Student: My binder is a 72-residue minibinder, and its target is a DUF336-domain-containing protein from Morchella, possibly just one domain of it.
Target sequence: MASLIELEHQEQELQFSTFSSDVAWDLGVICRGLAQKHQKPVVIHIASSNSGQLLFHACSRPGTTPDNAFWVKRKQATVFRFGCSSYYMKKKMDSSLVAFETKYALSEGDYAANGGGFPIRVKGVEGTVAVVVISGLSQEEDHELAVEGIRQYLQGTKG
Starting binder: MVRVRLIARHGDGGLVDVKVYYLDDDGNPVAYKSVDVEADLSDRDRIAYEVYKELKKELPDEDIEIVELKIV

This is the structural model for those sequences.
């Protein structure tokens, strides 16, 4: 899959012109539609960096569990703390001397370096304003779903 | 010969999340990688096989020995 350089480029290119609860709704609907192409149940979650305010949360089909919500929280925490996708963090930690949690002195219950969390950034605004998190597929698939959802949203608004 | 120690645990979406520790000749970890694999957490042989396949994608010319697999 993508290299660290490709992931950095991806995160720099996929920026929004504006972000609001209406944007989160439209993005969430696109992501849910993409998730429904998979047989496995998937959670789509979008939250603001302002204390994790919920903006969108949906299940792609019956069969998600409360465990999905804990994965969402852990991936979200990584994105907000480190300012990068949780898949970028996983790839950054591959071939390192120590595991993610050891390097940064983290509780495993609070953070995850597993794909599926992607930062929502607005052009001209410093920092991450929100996160989209996908839970329920492989970490590469969760990451790719979030990215494709953002791509489709951005392409649809260029118009 | 590449030697690894595996620690497997419950992952997202019913997958198994495996921490892979690459070992030196004294058995000390010198590098780390994580993978997720499709397996039941109780199925040790399947976990080992799926991890082996993933590692061979990056190290196709290396012999790989799984020295230990712990399921937590």
């Amino acid at each position: 899959m993508a290299s660290l350089i490709e992931l950095e480029h991806q995160e720099q290119e996929l920026q929004f012109s504006t972000f609001s609860s209406d944007v989160a709704w439209d993005l969430g609907v696109i992501c849910r539609g993409l998730a429904q192409k998979h047989q496995k149940p998937v959670v789509i979650h979008i939250a603001s960096s302002n204390s994790g305010q919920l903006l969108f949360h949906a299940c792609s089909r019956p069969g998600t569990t409360p465990d999905n919500a804990f994965w969402v929280k852990r991936k979200q925490a990584t994105v907000f703390r480190f300012g990068c996708s949780s898949y970028y963090m996983k790839k950054k930690m591959d071939s390192s001397l120590v595991a993610f949690e050891t390097k940064y002195a983290l509780s495993e219950g609070d953070y995850a370096a597993n794909g599926g969390g992607f930062p929502i950034r607005v052009k001209g605004v410093e920092g991450t304003v929100a996160v989209v998190v996908i839970s329920g597929l492989s970490q590469e698939e969760d990451h790719e779903l979030a990215v494709e959802g953002i791509r489709q949203y951005l392409q649809g608004t260029k118009g | 010969m590449v030697r690894v120690r595996l620690i497997a645990r419950h992952g997202d979406g019913g997958l198994v999340d495996v921490k892979v520790y690459y070992l030196d000749d004294d058995g000390n970890p010198v590098a780390y990688k994580s993978v997720d694999v499709e397996a039941d957490l109780s199925d040790r042989d399947r976990i080992a096989y799926e991890v082996y396949k993933e590692l061979k994608k990056e190290l196709p010319d290396e012999d790989i020995e799984i020295v230990e697999l712990k399921i937590v």
How does this starting design sit on the target?

Tutor: Mostly through three neighboring strands. On strand 1, binder D12 has the densest set of contacts: it packs on target W71 and S135, forms a salt bridge with K75, and hydrogen-bonds to S135 and to the backbone of G136. It also sits near target D142, a like charge. Beside it, H10 hydrogen-bonds to target D67 and R9 pairs with E108. The backbone of G13, in the loop that follows, hydrogen-bonds to target K40. On strand 2, L15 packs on target S138 and K19 pairs with E101. On strand 3, the backbone of Y32 hydrogen-bonds with the backbone of target S95 and S96, while its ring packs on M93, V98 and A99. Further along, the backbone of S34 hydrogen-bonds to target K90 and D94, and D36 reaches the backbone of Q139.

Student: How far can I trust all that?

Tutor: The structures are models, and every verdict on binding here is computed from them, not measured. I'll compare each candidate with the parent, meaning the best design so far.

Student: Start with H10K, on strand 1. Should that candidate bind the target worse than the parent?

Tutor: Yes, it is predicted to bind worse. In the parent, H10 hydrogen-bonds to target D67. The lysine only grazes D67 and W71, and the hydrogen bond is gone. A positive charge near an acidic residue sounds attractive, but the likely problem is that K10 makes no firm contact to replace the lost one. The starting design remains the parent.

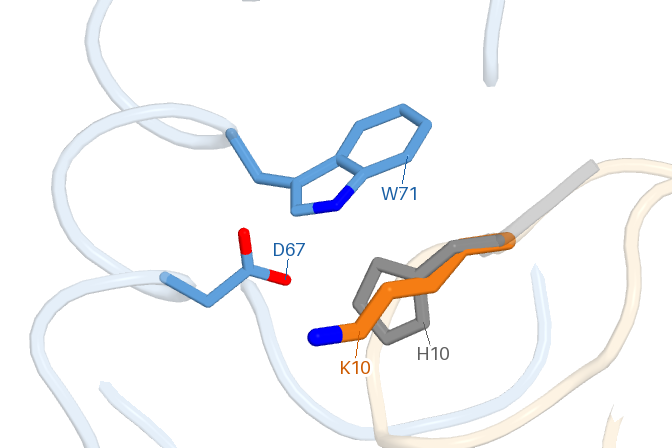
H10K in close-up, with the old side chain in gray, the new one in orange, and target residues D67 and W71 in blue. These views use one predicted model apiece and draw its polar contacts as dashes; the discussion ignores those that don't recur across predictions.

Student: Were the binder to carry E38D, in the loop after strand 3, how would it fare?

Tutor: Likely on par with the parent, by prediction. E38 makes only slight contact with target K40, and the shorter aspartate makes no steady contact at all. The charge is kept but the reach is reduced, and little was at stake there to begin with. The mutation isn't carried forward.

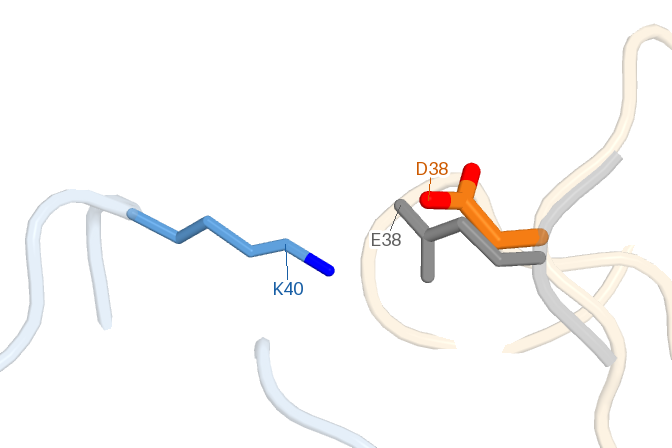
E38D in close-up, with target residue K40.

Student: Quick one: does G11Y make the binder bind better? That glycine lies between H10 and D12.

Tutor: No, the model has it binding worse. G11 barely touches target W71. Y11 packs on W71, N114 and Q139 and hydrogen-bonds to K75, and neighboring D12 gains a hydrogen bond to N68. On paper that is a richer interface, so the contacts don't explain the loss. One possible inference is that a bulky side chain costs more here than its contacts repay. G11 stays.

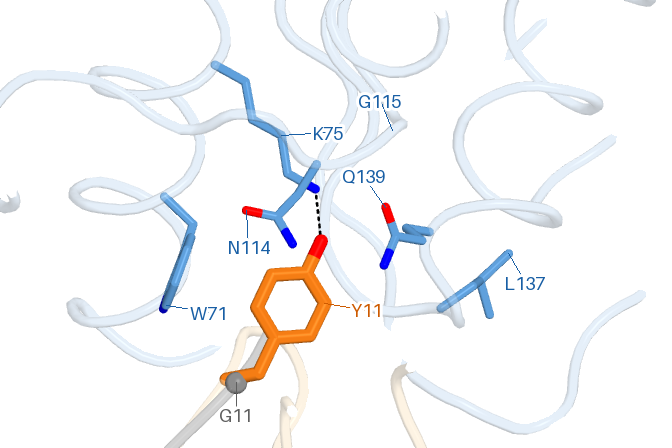
G11Y in close-up, with target residues W71, K75, N114, G115, L137 and Q139.

Student: Next, a double mutation, D12T/A31D, on strands 1 and 3. Does this candidate bind more tightly than the parent?

Tutor: No; predicted binding is far weaker. D12 gives up its salt bridge with target K75 and its hydrogen bonds around S135 and G136, and the model can't place T12 with confidence. A31 only brushed target S95, S96 and L97, and D31 isn't placed reliably either. Threonine has no charge to offer K75, which probably hurts, but the two mutations came together, so this result can't divide the blame. Neither is kept.

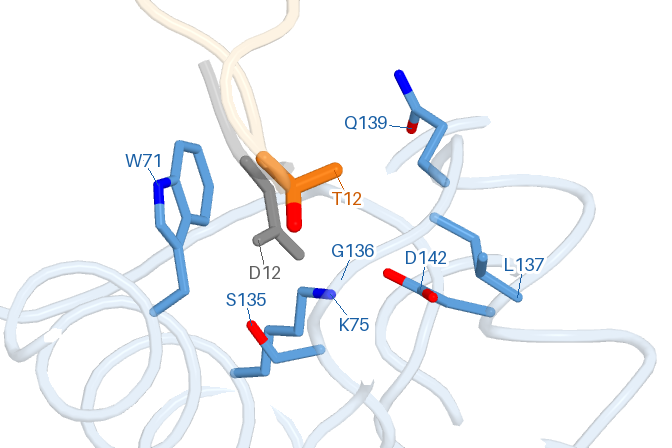
D12T in close-up, with target residues W71, K75, S135, G136, L137, Q139 and D142.

Student: Does the R9Q candidate, near the start of strand 1, bind more tightly than the parent does?

Tutor: No, just as tightly, according to the prediction. R9 forms a salt bridge with target E108, and Q9 has no steady contact with the target. Elsewhere, H10 now packs on target D67 and D17 hydrogen-bonds to N114, which may offset the loss. Either way, the R9 salt bridge doesn't look essential. The parent is unchanged.

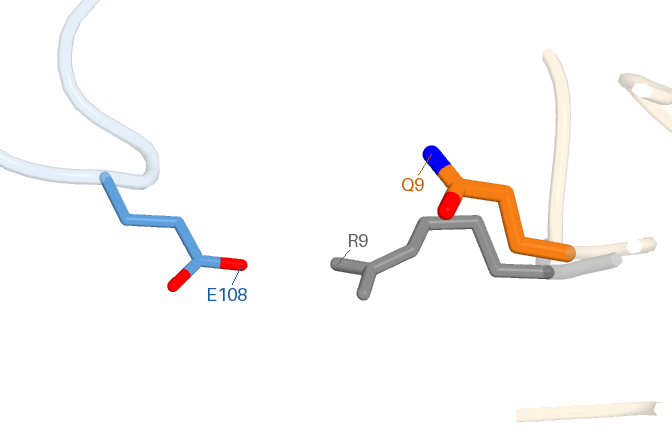
R9Q in close-up, with target residue E108.

Student: Explain what V30A does to binding. That's at the start of strand 3.

Tutor: It leaves predicted binding about unchanged. V30 touches target L97 only lightly, and so does A30. Trimming a side chain that was hardly engaged would be expected to cost little. V30 stays in the parent.

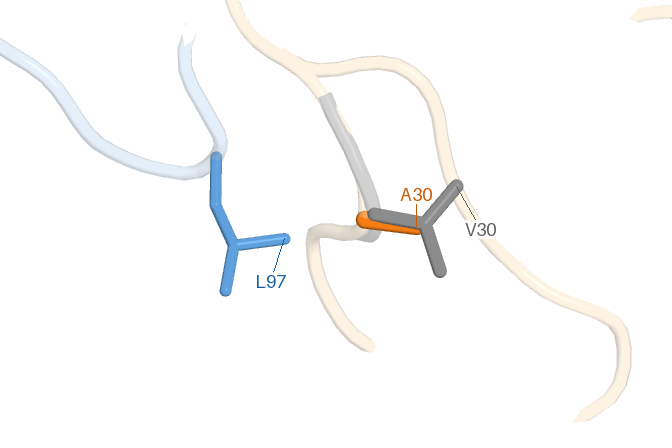
V30A in close-up, with target residue L97.

Student: Now A31K, next door on strand 3. Should it bind worse than the parent?

Tutor: No, it should bind better, by prediction. A31 makes only light contact with target S95, S96 and L97, whereas K31 packs on S95. Binder D17, on strand 2, also gains a hydrogen bond to target N114. The longer side chain probably helps by covering surface that alanine leaves open. A31K is carried forward, so the parent now has K31.

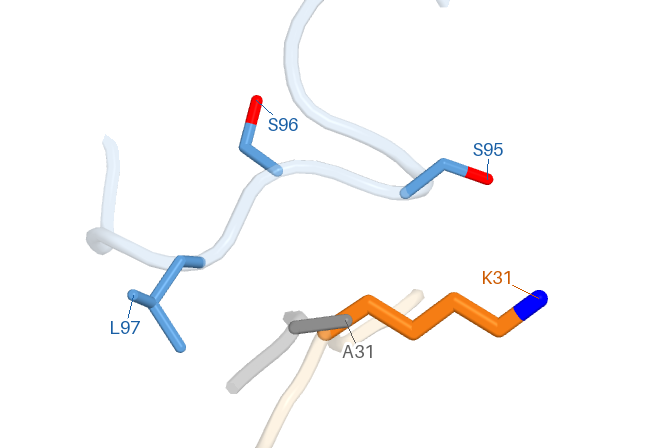
A31K in close-up, with target residues S95, S96 and L97.

Student: With K31 in place, how would G11W fare against the parent?

Tutor: Likely far worse, the model says. G11 lightly touches target D67 and W71, and the tryptophan has no reliable placement. As an inference, so large a side chain doesn't fit easily in this tight stretch between H10 and D12. Glycine is retained.

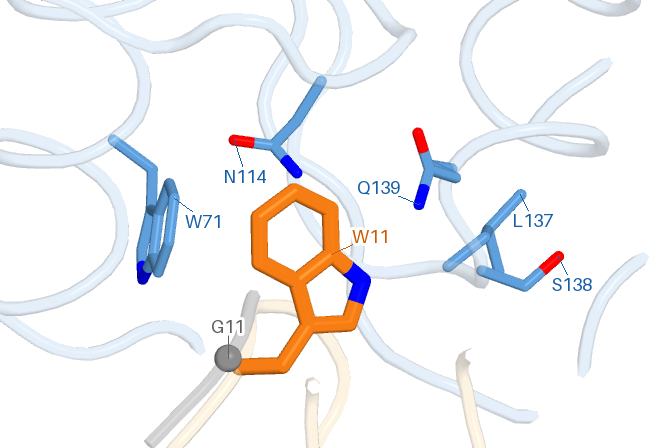
G11W in close-up, with target residues W71, N114, L137, S138 and Q139.

Student: Does N28E, in the loop before strand 3, make the binder bind better?

Tutor: No, predicted binding stays about the same. Neither N28 nor E28 has a steady contact with the target, so adding a negative charge there appears to change nothing that matters. N28 stays.

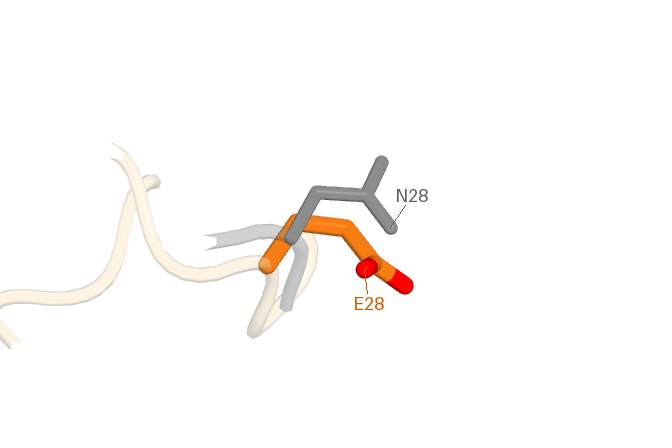
N28E in close-up, with no target residue close enough to be drawn.

Student: Back to position 9, this time with R9I. Does it bind the target more tightly than the parent?

Tutor: No; predicted binding is weaker. R9's salt bridge with target E108 disappears, and I9 finds no steady contact. But R9Q lost that same salt bridge and came out level, though in the earlier parent, so the missing pair can't be the whole story. Perhaps a greasy side chain suits this spot less well than a polar one. R9 remains.

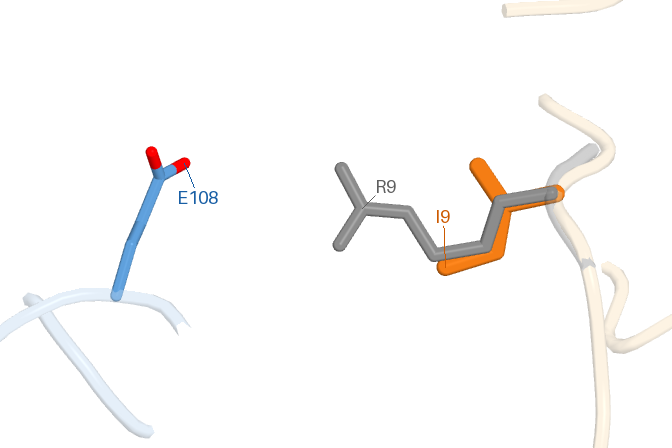
R9I in close-up, with target residue E108.

Student: What about L15P/K19E, two mutations on strand 2? Does that candidate bind more tightly than the parent does?

Tutor: No, far less tightly, by prediction. L15 packs on target S138, while P15 only grazes K40. K19 lies lightly against target A99 and E101, and E19 puts a like charge near E101. The damage spreads, too: R9 loses its salt bridge with target E108, and Y32 no longer packs on S96. Proline often disturbs a strand and the new charge should repel E101, but nothing here separates the two effects. Both mutations are dropped.

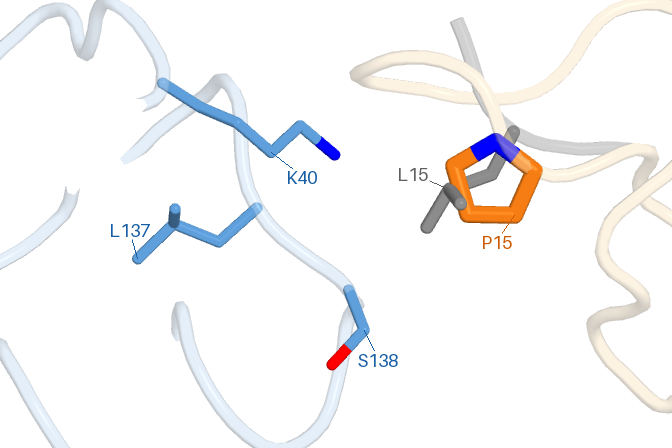
L15P in close-up, with target residues K40, L137 and S138.

Student: Explain what D12Q does to binding.

Tutor: It is predicted to impair binding badly. Q12 still packs on target W71 and hydrogen-bonds to K75, S135, D142 and the backbone of L137. What it can't keep is the salt bridge with K75, because glutamine is neutral. It also loses the packing on S135 and the hydrogen bond to the backbone of G136, and D17 loses its bond to N114. The likely lesson is that the negative charge matters, since plenty of polar contacts don't make up for it. This time the mutation stands alone, so the loss belongs to position 12. D12 is kept.

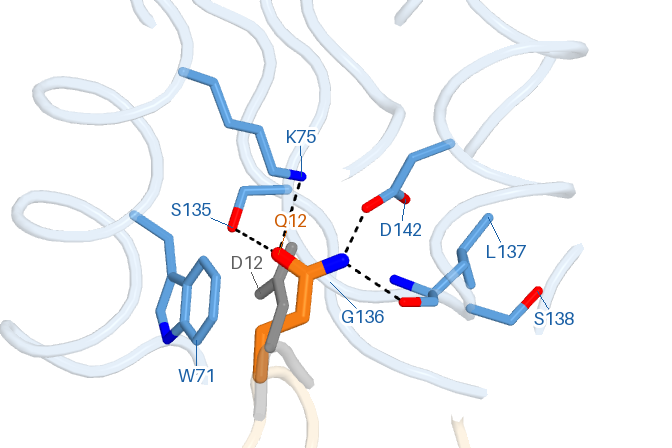
D12Q in close-up, with target residues W71, K75, S135, G136, L137, S138 and D142.

Student: Position 11 again, now G11I. Should it bind worse than the parent?

Tutor: Yes, far worse, by prediction. I11 packs on target W71 and Q139, where G11 made only light contact, and D12 adds packing on K75. Meanwhile three polar contacts vanish: R9 with target E108, H10 with D67, and D17 with N114. A plausible reading is that the bulk at position 11 disturbs its neighbors. The parent keeps its glycine.

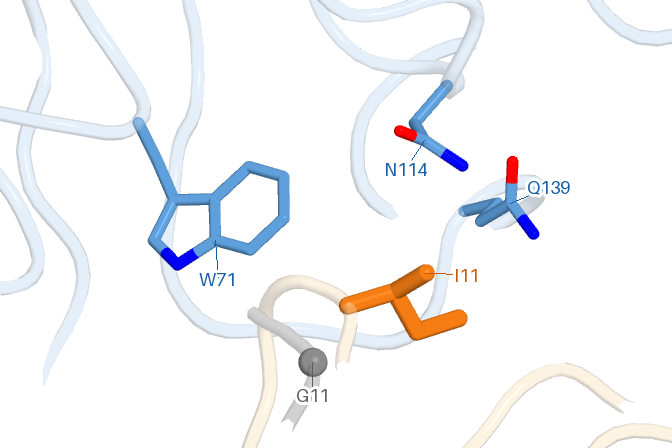
G11I in close-up, with target residues W71, N114 and Q139.

Student: Were the binder to carry R9K/K33I, on strands 1 and 3, how would it fare?

Tutor: Likely better than the parent, on the model's account. K9 loses the salt bridge with target E108 and has no steady contact. I33 packs on target D94, just as K33 did. Around them, P29 now packs on target L97, Y32 hydrogen-bonds to the backbone of V98, and D36 packs on S138. In exchange, Y32 gives up M93 and D36 its hydrogen bond to Q139. These shifts may account for the gain, but the pair was never split, so neither mutation can claim it. Both are carried forward, alongside K31.

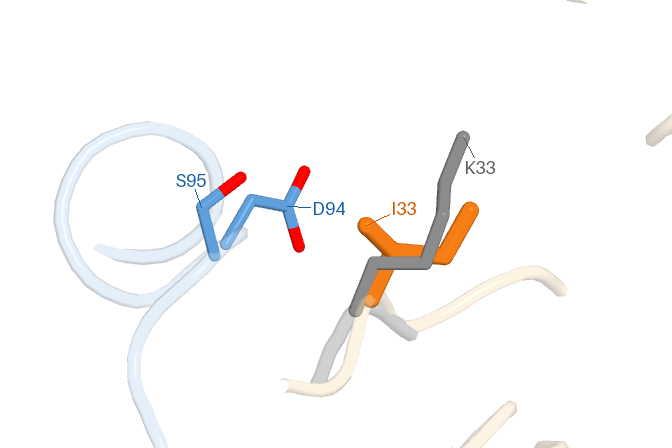
K33I in close-up, with target residues D94 and S95.

Student: Does D45K, on helix 1, make this new parent bind better?

Tutor: No, predicted binding stays about the same. Neither D45 nor K45 has a steady contact with the target. Even a full reversal of charge seems to matter little this far from the interface. D45 stays.

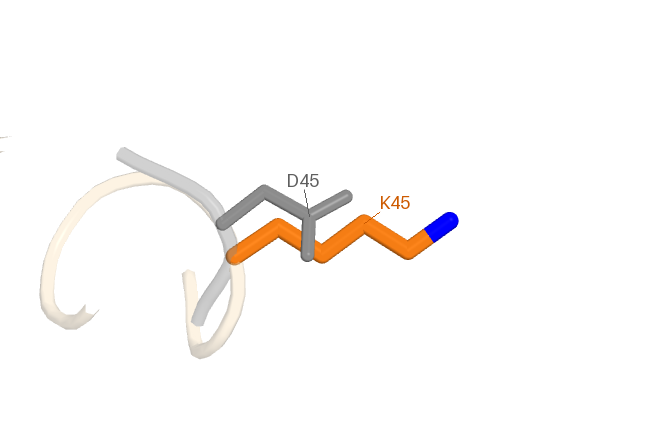
D45K in close-up, with no target residue close enough to be drawn.

Student: Returning to the loop, does E38Q bind more tightly than the parent?

Tutor: No, predicted binding is essentially unchanged. In this parent E38 forms a salt bridge with target K40, and neutral Q38 only brushes that lysine. Since losing the pair costs nothing noticeable, it probably contributes little. E38 remains for now.

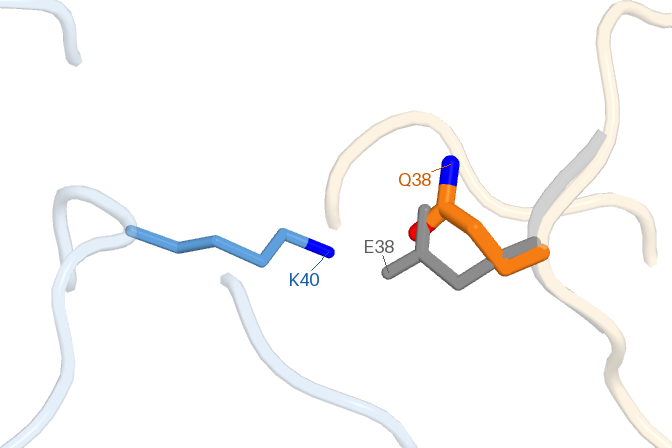
E38Q in close-up, with target residue K40.

Student: And E58K, on helix 1: does it bind the target more tightly than the parent does?

Tutor: No, about as tightly, by prediction. E58 packs on target M1, and K58 barely reaches it. That contact looks peripheral, and losing most of it hardly registers. E58 is kept.

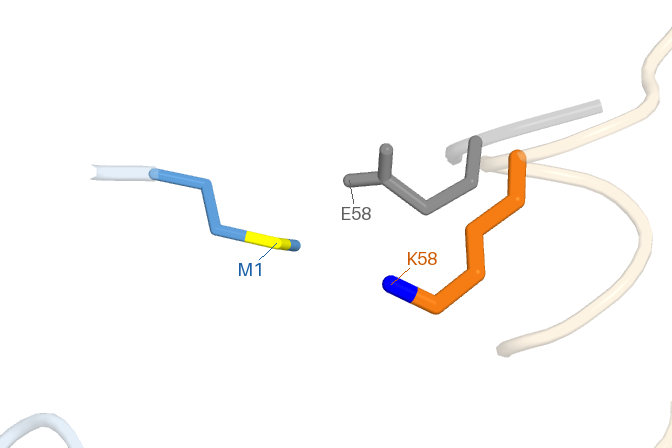
E58K in close-up, with target residue M1.

Student: Explain what K31R does to binding, given that K31 came from an earlier mutation.

Tutor: It leaves predicted binding about unchanged. K31 and R31 both pack on target S95. Both are long and positively charged, so the swap probably preserves what the site uses. The parent keeps lysine.

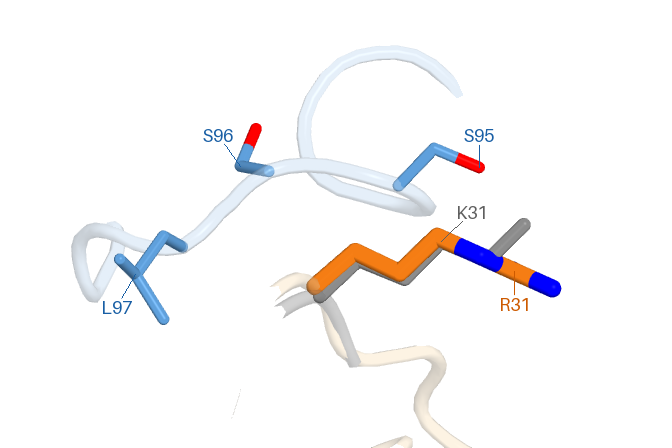
K31R in close-up, with target residues S95, S96 and L97.

Student: One more at position 38: E38Y. Should that bind worse than the parent?

Tutor: No, it should bind better, by prediction. E38 has its salt bridge with target K40. Y38 instead packs on K40 and S138, and hydrogen-bonds to E141 and to the backbone of S138. Y32 loses its packing on target A99, apparently a smaller matter. The tyrosine probably gains from offering a broad ring and a polar hydroxyl together. E38Y is carried forward.

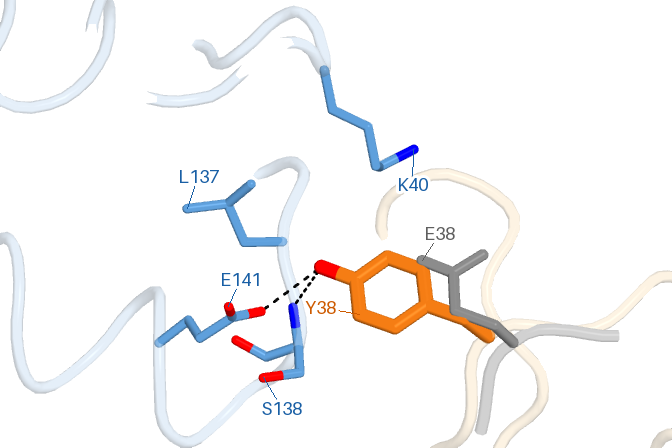
E38Y in close-up, with target residues K40, L137, S138 and E141.

Student: So where does the binder end up?

Tutor: The best design carries A31K, R9K, K33I and E38Y, and it is predicted to bind far better than the starting one.
Final binder: MVRVRLIAKHGDGGLVDVKVYYLDDDGNPVKYISVDVYADLSDRDRIAYEVYKELKKELPDEDIEIVELKIV

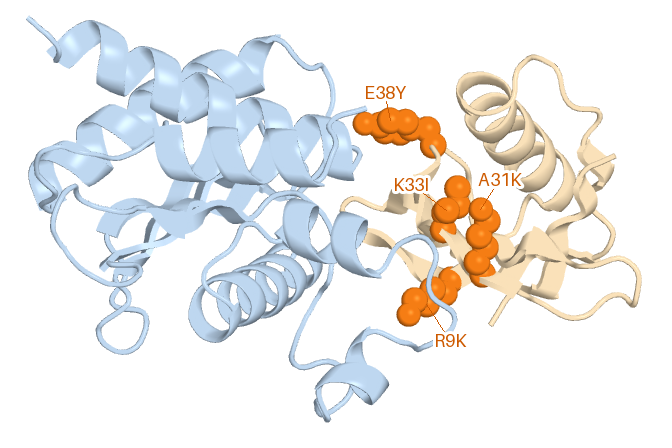
The whole final complex, with the target in pale blue, the binder in pale orange, and the side chains that differ from the start as orange spheres.

Student: What does this target want from a binder, then?

Tutor: The predictions favor an acidic residue at position 12, facing target K75, W71 and S135. Neutral glutamine fails there despite its many contacts, and threonine fails too, though alongside A31D. Next to it, keep glycine at 11: tyrosine, tryptophan and isoleucine all lose. At 10, histidine's hydrogen bond to target D67 is favored over lysine.

Student: And strand 3, with the loop after it?

Tutor: Y32 and S34 hold that edge largely through backbone hydrogen bonds to target S95, S96, K90 and D94. At 31, a long, positively charged side chain against S95 is favored, lysine or arginine alike. Isoleucine at 33 is promising but unproven alone, because it arrived with R9K. At 38, the predictions prefer tyrosine, which reaches target K40, S138 and E141; aspartate and glutamine do no better than glutamate.

Student: What should I avoid?

Tutor: Bulk at 11, loss of the charge at 12, and isoleucine at 9, where glutamine is tolerated. Be wary of combining proline at 15 with glutamate at 19, though which one does the harm is unknown. And don't expect much from positions 28, 30, 45 or 58, where the changes tried made little predicted difference. Above all, don't just count contacts: G11Y and G11I add some at their own position and still come out behind. Whether any of these designs really binds remains to be tested.